Client: The target is a DUF3293 domain-containing protein from an Actinomycetes bacterium: MRVVPLKRWAKQQRGCISTVVSSRSDRRPSAEIVDEWRKTIVRVLVDGVEVPPRTLATSLSSVLHIVSAWNPYASAVSQHENDRASTSLLEEIRSRGIHFFPAYGHGYSSQYEEHGWCVVGMERAEAQALGREFAQIAIYEASSEGLLIVWCDDETTEVSLEH

The starting nanobody, numbered sequentially along its chain, is: QVKLEESGGGLVQAGGSLRLSCAASGSTSRLKFMGWFRQAPGKEREFVADINLKFGSTYYADSVKGRFTIYRDNYKNTVYLQMNSLKPEDTAVYYCNALRISIRQHYWGQGTQVTVSS

Predicted structure:
């Protein structure tokens, strides 16, 4: 799977991202941005094949979490910072000895793409803490019941529309 | 709350070597990366190299791969940049950078001049 270069994406989205976050309450995206996240197409790459997260969760009889280290606090950063953060996230995942897969999300009607990692069998609280370690506002959680957006700082969730 | 002190810059002939040092002090326990950026006159600051302080993994800009090596002192919150086979285009002010990734806070040193004469 190939991603649209971040520089091209960031130029297209310049007016929507680029905020220095000063507090936890300032990290909540607008209802419009949350709606875009609910519409985001999320896929897990299993042996070169794209798989919907719910399908994989059902197949493995496990809860999955999808965590990204890109674009902290929904603010664009350089491709270098995104790549290094993503590598560091993978190192954290590997150090815990859990199964993982590459994952990505992209906009339903845009060229937006974001890379991350799908982890198998991690408890929600641990996945939330991992997201916070990498300055993420939310993560995805997949089960046989569907795909949720899970906020890293509380118990609030949103239902993804799935595609 | 994090202070970075660079040293080791100077004037060197093309093909020569220098070693830069950066010592971090203050509230350093949450830093994830330390590394180096550089800025030549009239150009934007550019990434050079960094190291993950927990796992030790390193990353280099293409322009310095194979010539520069970043490494750390496990006990003193100090990173080093060994610069070999220096070229005139390596002439720049080199800035130490530390990153607390959980809040994406960058810390910067004051910079040290490296000048490579041909």
């Amino acid at each position: 799977m190939r991603v649209v270069p971040l520089k091209r994406w960031a130029k297209q989205q310049r007016g929507c991202i680029s905020t220095v976050v000063s507090s936890r309450s300032d990290r909540r995206p607008s209802a419009e941005i949350v709606d875009e996240w609910r519409k985001t197409i999320v896929r897990v790459l299993v042996d070169g094949v794209e798989v919907p997260p719910r399908t994989l969760a059902t197949s493995l009889s496990s809860v999955l979490h999808i965590v990204s280290a890109w674009n902290p606090y929904a603010s664009a950063v350089s491709q270098h910072e995104n790549d290094r953060a993503s590598t560091s996230l993978l190192e954290e995942i590997r150090s815990r000895g859990i199964h993982f897969f590459p994952a990505y999300g992209h906009g339903y009607s845009s060229q937006y793409e974001e890379h991350g990692w799908c982890v198998v069998g991690m408890e929600r609280a641990e996945a939330q803490a991992l997201g916070r370690e990498f300055a993420q506002i939310a993560i995805y959680e997949a089960s046989s019941e569907g795909l949720l957006i899970v906020w890293c700082d509380d118990e609030t969730t949103e239902v993804s529309l799935e595609h | 709350q994090v202070k970075l002190e660079e040293s080791g810059g100077g004037l060197v002939q093309a093909g020569g070597s220098l070693r830069l040092s950066c010592a971090a002090s203050g509230s350093t326990s949450r830093l994830k990366f330390m590394g180096w950026f550089r800025q030549a006159p009239g150009k934007e600051r550019e990434f050079v190299a960094d190291i993950n302080l927990k796992f030790g993994s390193t990353y280099y800009a293409d322009s310095v791969k194979g010539r520069f090596t970043i490494y750390r002192d496990n006990y003193k919150n100090t990173v080093y940049l060994q610069m070999n086979s220096l070229k005139p285009e390596d002439t720049a002010v080199y800035y130490c950078n530390a990153l607390r990734i959980s809040i994406r806070q960058h810390y910067w040193g004051q910079g040290t001049q490296v000048t490579v004469s041909s």

Consultant: All structures and outcomes here are computed predictions, with nothing measured.

Client: What happens with D to S at position 50 and Y to E at position 59?

Consultant: Predicted affinity is lower. In the nanobody's CDR2, D50 forms a salt bridge with target R84, while Y59 rests against target H80 and R84. Serine gives up the charge and glutamate the ring, so either could matter. The mutant has no reliable placement, and the starting design remains the incumbent, our best so far.

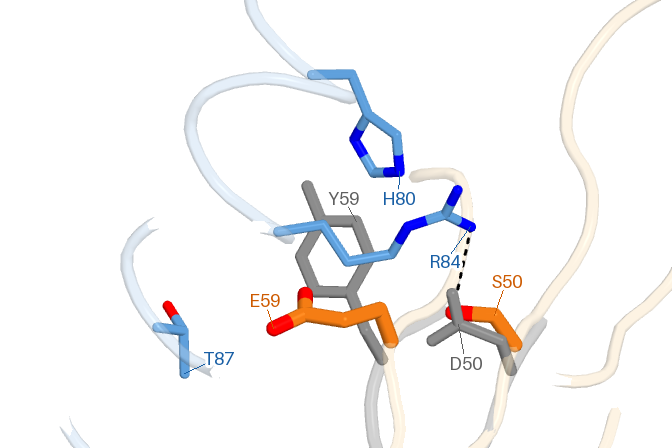
D to S at position 50 and Y to E at position 59 near target H80 and R84, with old side chains gray, new ones orange and the target blue. The close-ups each come from a single predicted structure, whose polar contacts are dashed; the text goes by what most predictions agree on, which may be fewer bonds.

Client: And K to R at position 32, D to F at position 50 and T to E at position 58?

Consultant: The modelled interface deteriorates sharply, leaving no dependable pose. The incumbent's K32, in CDR1, pairs with target E92 and E133, whereas T58 only grazes target R84. Arginine keeps the positive charge, so I suspect phenylalanine, which cannot form a salt bridge with R84, though nothing is isolated.

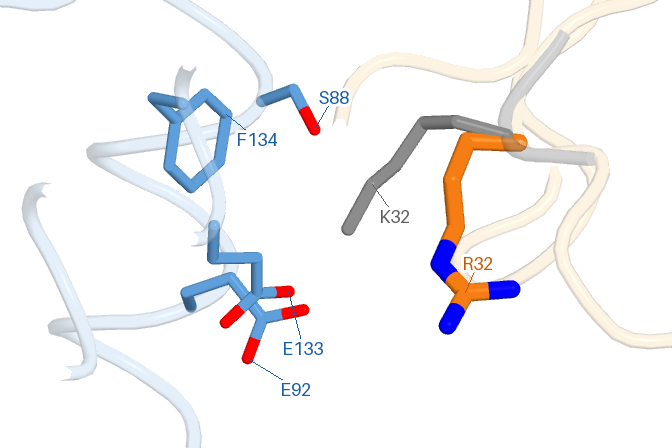
K to R at position 32, overlaid on the incumbent's pose near target E92 and E133.

Client: What about F to S at position 33, N to V at position 52 and S to L at position 57?

Consultant: Predicted affinity is much lower, and the placement is uncertain. Binder F33 lies against target R84 and S88, N52 hydrogen-bonds to target S88 and E91, and S57 to E91 and, through backbone, R84. Losing a ring and two polar side chains plausibly undoes the fit along this target helix.

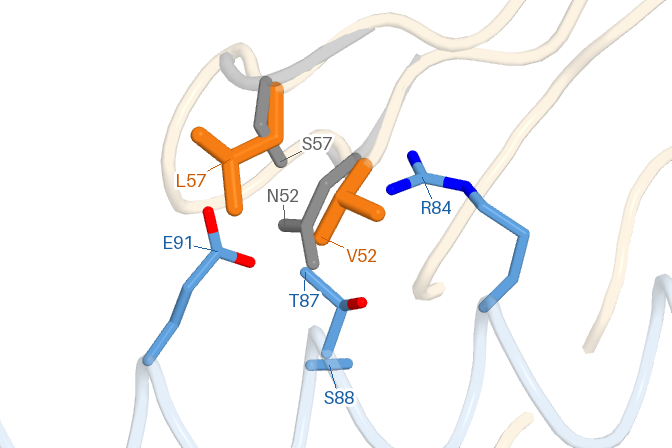
N to V at position 52 and S to L at position 57, overlaid near target S88 and E91.

Client: How about K to N at position 32 with S to R at position 102?

Consultant: The modelled interface improves, making this mutant the incumbent. N32 has no steady contact, so the lysine's salt bridges go, as does binder S57's backbone bond to target R84. In CDR3, R102 keeps serine's backbone hydrogen bond to target Y73 and its packing against target E133, and adds a salt bridge to E133. That may offset its closeness to positive target R24 and R132, but neither substitution can be credited alone.

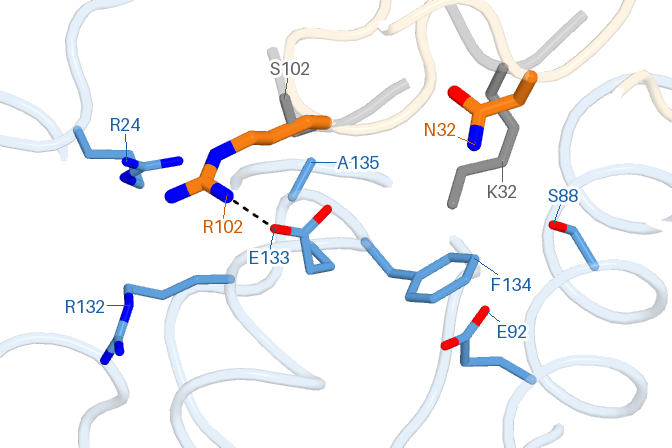
S to R at position 102 and K to N at position 32, with target R24, E92, R132 and E133.

Client: What of D to W at position 50 and R to N at position 104?

Consultant: The pair is predicted to be very damaging. Binder D50 both touches and charge-pairs with target R84, and R104 leans on target P72. Tryptophan is bulky and neutral, and asparagine shortens the reach of position 104, but without a credible pose I cannot separate their effects.

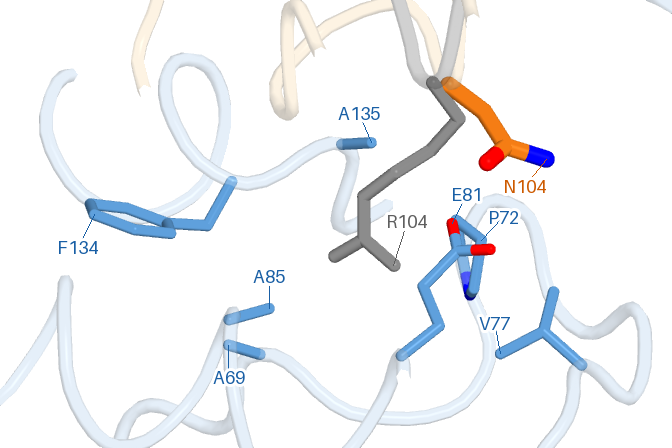
R to N at position 104, overlaid near target P72, E81 and F134.

Client: Suppose we combine D to Y at position 50, Y to E at position 59 and H to R at position 106?

Consultant: Predicted affinity is far lower, with no settled pose. The binder gives up its aspartate partner for target R84, the ring beside target H80 and R84, and the histidine that hydrogen-bonds to target E81. The new glutamate and arginine look complementary to R84 and E81, but apparently do not compensate.

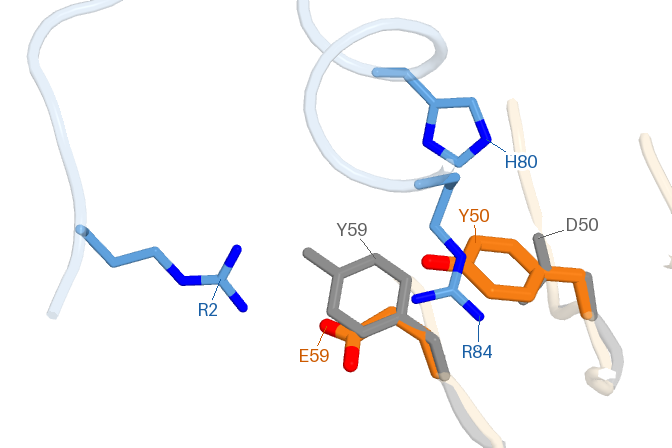
D to Y at position 50 and Y to E at position 59, overlaid near target H80 and R84.

Client: And F to Y at position 33, D to K at position 50 and N to I at position 52?

Consultant: Here the modelled interface deteriorates badly. In the incumbent's pose, lysine would face the like charge of target R84, isoleucine could not replace binder N52's hydrogen bond to target E91, and tyrosine would add a hydroxyl near R84 and target S88. These remain inferences, since the mutant cannot be placed reliably.

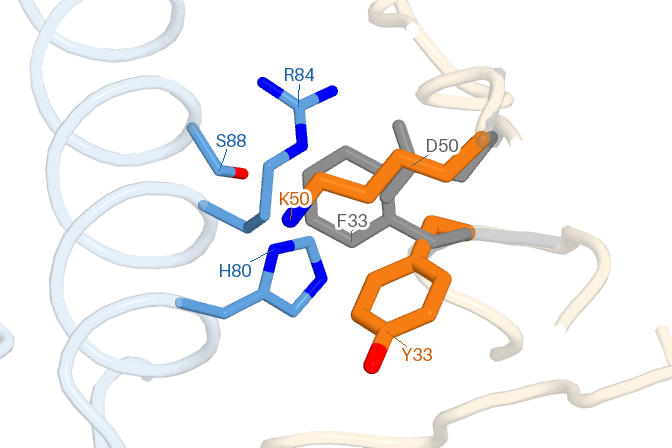
D to K at position 50 and F to Y at position 33, overlaid near target R84 and S88.

Client: How do K to R at position 54, S to T at position 57 and I to T at position 103 fare?

Consultant: They are predicted to be strongly damaging, and no convincing pose emerges. Binder K54 pairs with target E92, S57 hydrogen-bonds to target E91, and I103 just brushes target Y73. Both the charge and the hydroxyl survive, so the contacts do not readily explain the loss.

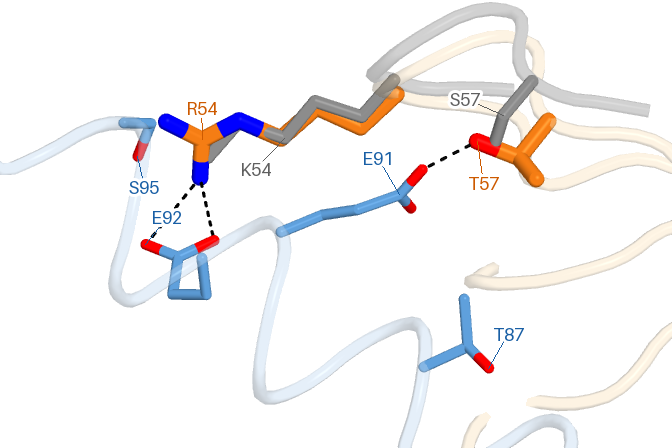
S to T at position 57 and K to R at position 54, beside target E91 and E92.

Client: What does F to S at position 55 do alone?

Consultant: Predicted affinity is much lower, and the pose becomes unreliable. This CDR2 ring covers target E91, E92 and S95. Even charged side chains offer carbon stems to lie against, and serine is probably too small to cover them.

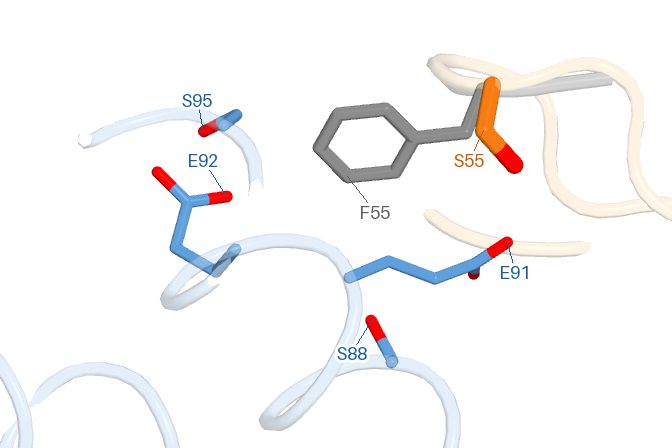
F to S at position 55, overlaid near target E91, E92 and S95.

Client: And I to L at position 101?

Consultant: That is predicted to be advantageous, and the mutant becomes the incumbent. Both side chains nestle against target A85 and F134, a hydrophobic patch suited to either. The unchanged contacts do not explain the gain.

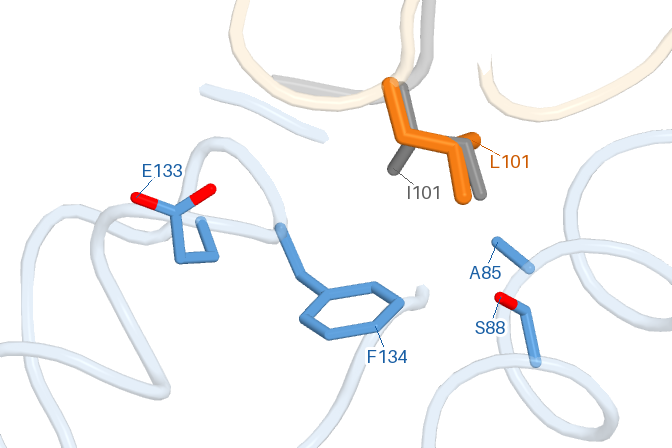
I to L at position 101, beside target A85 and F134.

Client: What about L to F at position 99, R to E at position 100 and L to I at position 101?

Consultant: Predicted affinity is higher, and all three carry into the new incumbent. Binder F99 reaches target E81, where leucine had no steady partner. Position 100 makes no lasting contact before or after, and I101 again meets target A85 and F134. Binder N52 loses a hydrogen bond to target S88, while R102 loses its backbone bond to target Y73 but also its proximity to positive target R132. The larger ring may help, though it is not isolated.

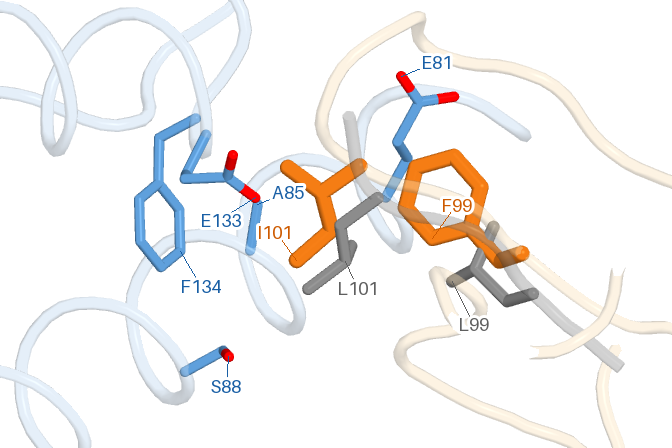
L to I at position 101 and L to F at position 99, with target E81, A85 and F134.

Client: Then F to Y at position 33, F to Y at position 55 and F to L at position 99?

Consultant: The modelled interface deteriorates severely, with no trustworthy pose. Hydroxyls might crowd the ring against target R84 and S88 or the one over target E91, E92 and S95. Leucine probably forfeits the contact with target E81, but earlier incumbents manage with it, so I suspect the tyrosines.

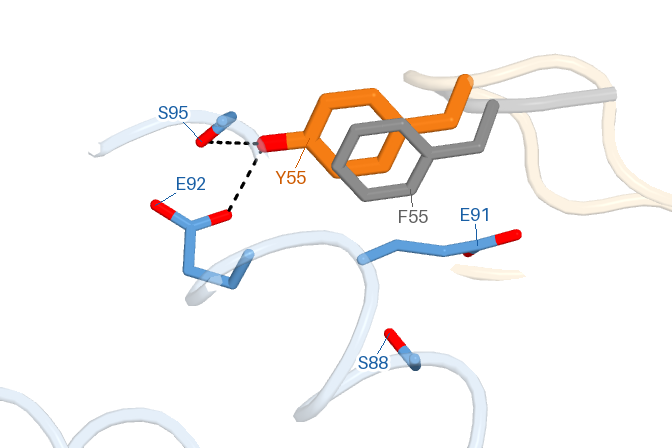
F to Y at position 55, near target E91, E92 and S95.

Client: How about I to H at position 101 and R to T at position 102?

Consultant: These are predicted to be highly damaging, leaving the placement in doubt. Polar histidine may suit target A85 and F134 poorly, and threonine replaces the arginine lying against target E133. The starting design manages with a small serine there, which points tentatively to histidine.

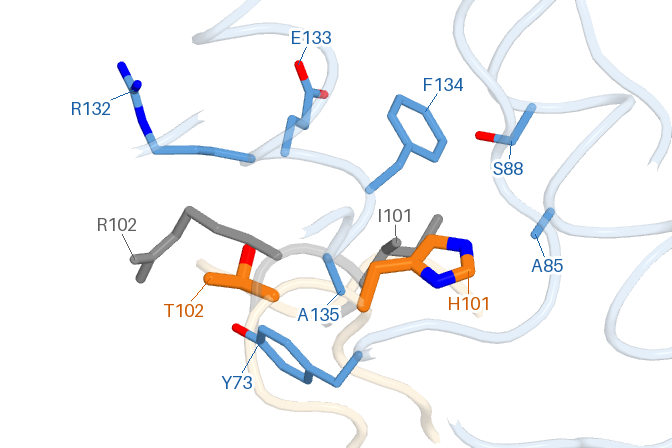
I to H at position 101 and R to T at position 102, near target A85, E133 and F134.

Client: And Y to H at position 59 with R to A at position 102?

Consultant: The pair is predicted to be tolerated, with essentially no change, so the incumbent stays. Binder H59 touches target R84 as tyrosine does, and A102 still meets target E133. The arginine's charge therefore seems dispensable in this setting.

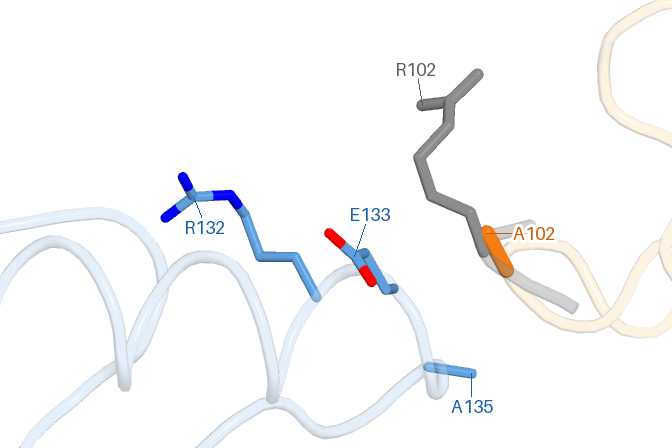
R to A at position 102, beside target R132, E133 and A135.

Client: What does D to V at position 50 do by itself?

Consultant: Predicted affinity is far lower, with no secure pose. Valine is similar in size but cannot form the salt bridge with target R84. This isolates position 50, and a need for negative charge fits every mutant that replaces the aspartate.

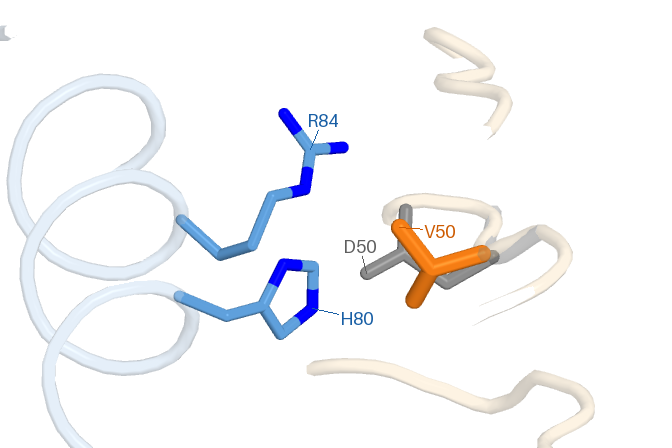
D to V at position 50, overlaid near target H80 and R84.

Client: And K to I at position 54?

Consultant: The modelled interface deteriorates greatly, and the pose is again doubtful. Isoleucine cannot keep lysine's salt bridge with target E92. Charge may not be everything, since the mutant carrying arginine here also fares poorly, albeit with other substitutions.

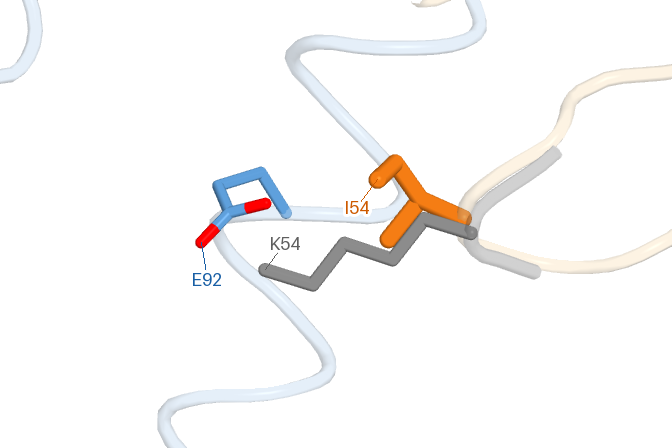
K to I at position 54, overlaid near target E92.

Client: Which design comes out best?

Consultant: The incumbent carries K to N at position 32, L to F at position 99, R to E at position 100 and S to R at position 102. Its predicted affinity is far higher than at the start, though the interface is only moderately confident. Its sequence is: QVKLEESGGGLVQAGGSLRLSCAASGSTSRLNFMGWFRQAPGKEREFVADINLKFGSTYYADSVKGRFTIYRDNYKNTVYLQMNSLKPEDTAVYYCNAFEIRIRQHYWGQGTQVTVSS

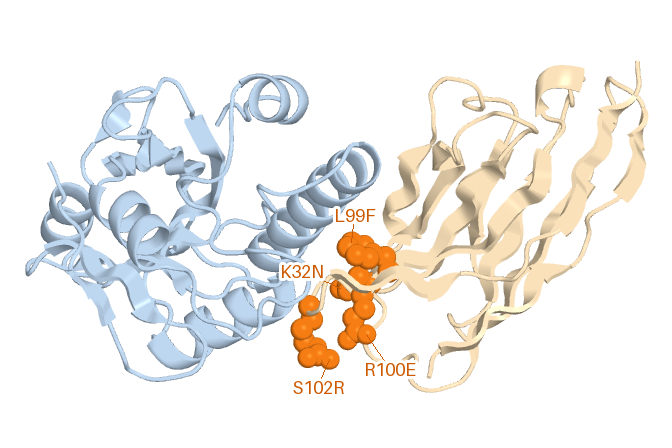
The final complex, with the target pale blue, the binder pale orange and side chains differing from the start as orange spheres.

Client: So what does this target want from a binder?

Consultant: The predictions favor aspartate at binder position 50 for target R84, lysine at 54 for target E92, and phenylalanine at 55 over target E91, E92 and S95. Single substitutions support each. Position 101 suits leucine or isoleucine against target A85 and F134.

With less direct evidence, they favor binder F33 against target R84 and S88, N52 and S57 hydrogen-bonding to target E91, and F99, R104 and H106 around target E81. Binder R30 also pairs with target E133 in the final model. Position 102 appears more forgiving, and 59 accepts tyrosine or histidine.

They argue against neutral or positive residues at 50, removing the charge at 54 and shrinking 55, and more tentatively against tyrosine at 33 or 55 and histidine at 101.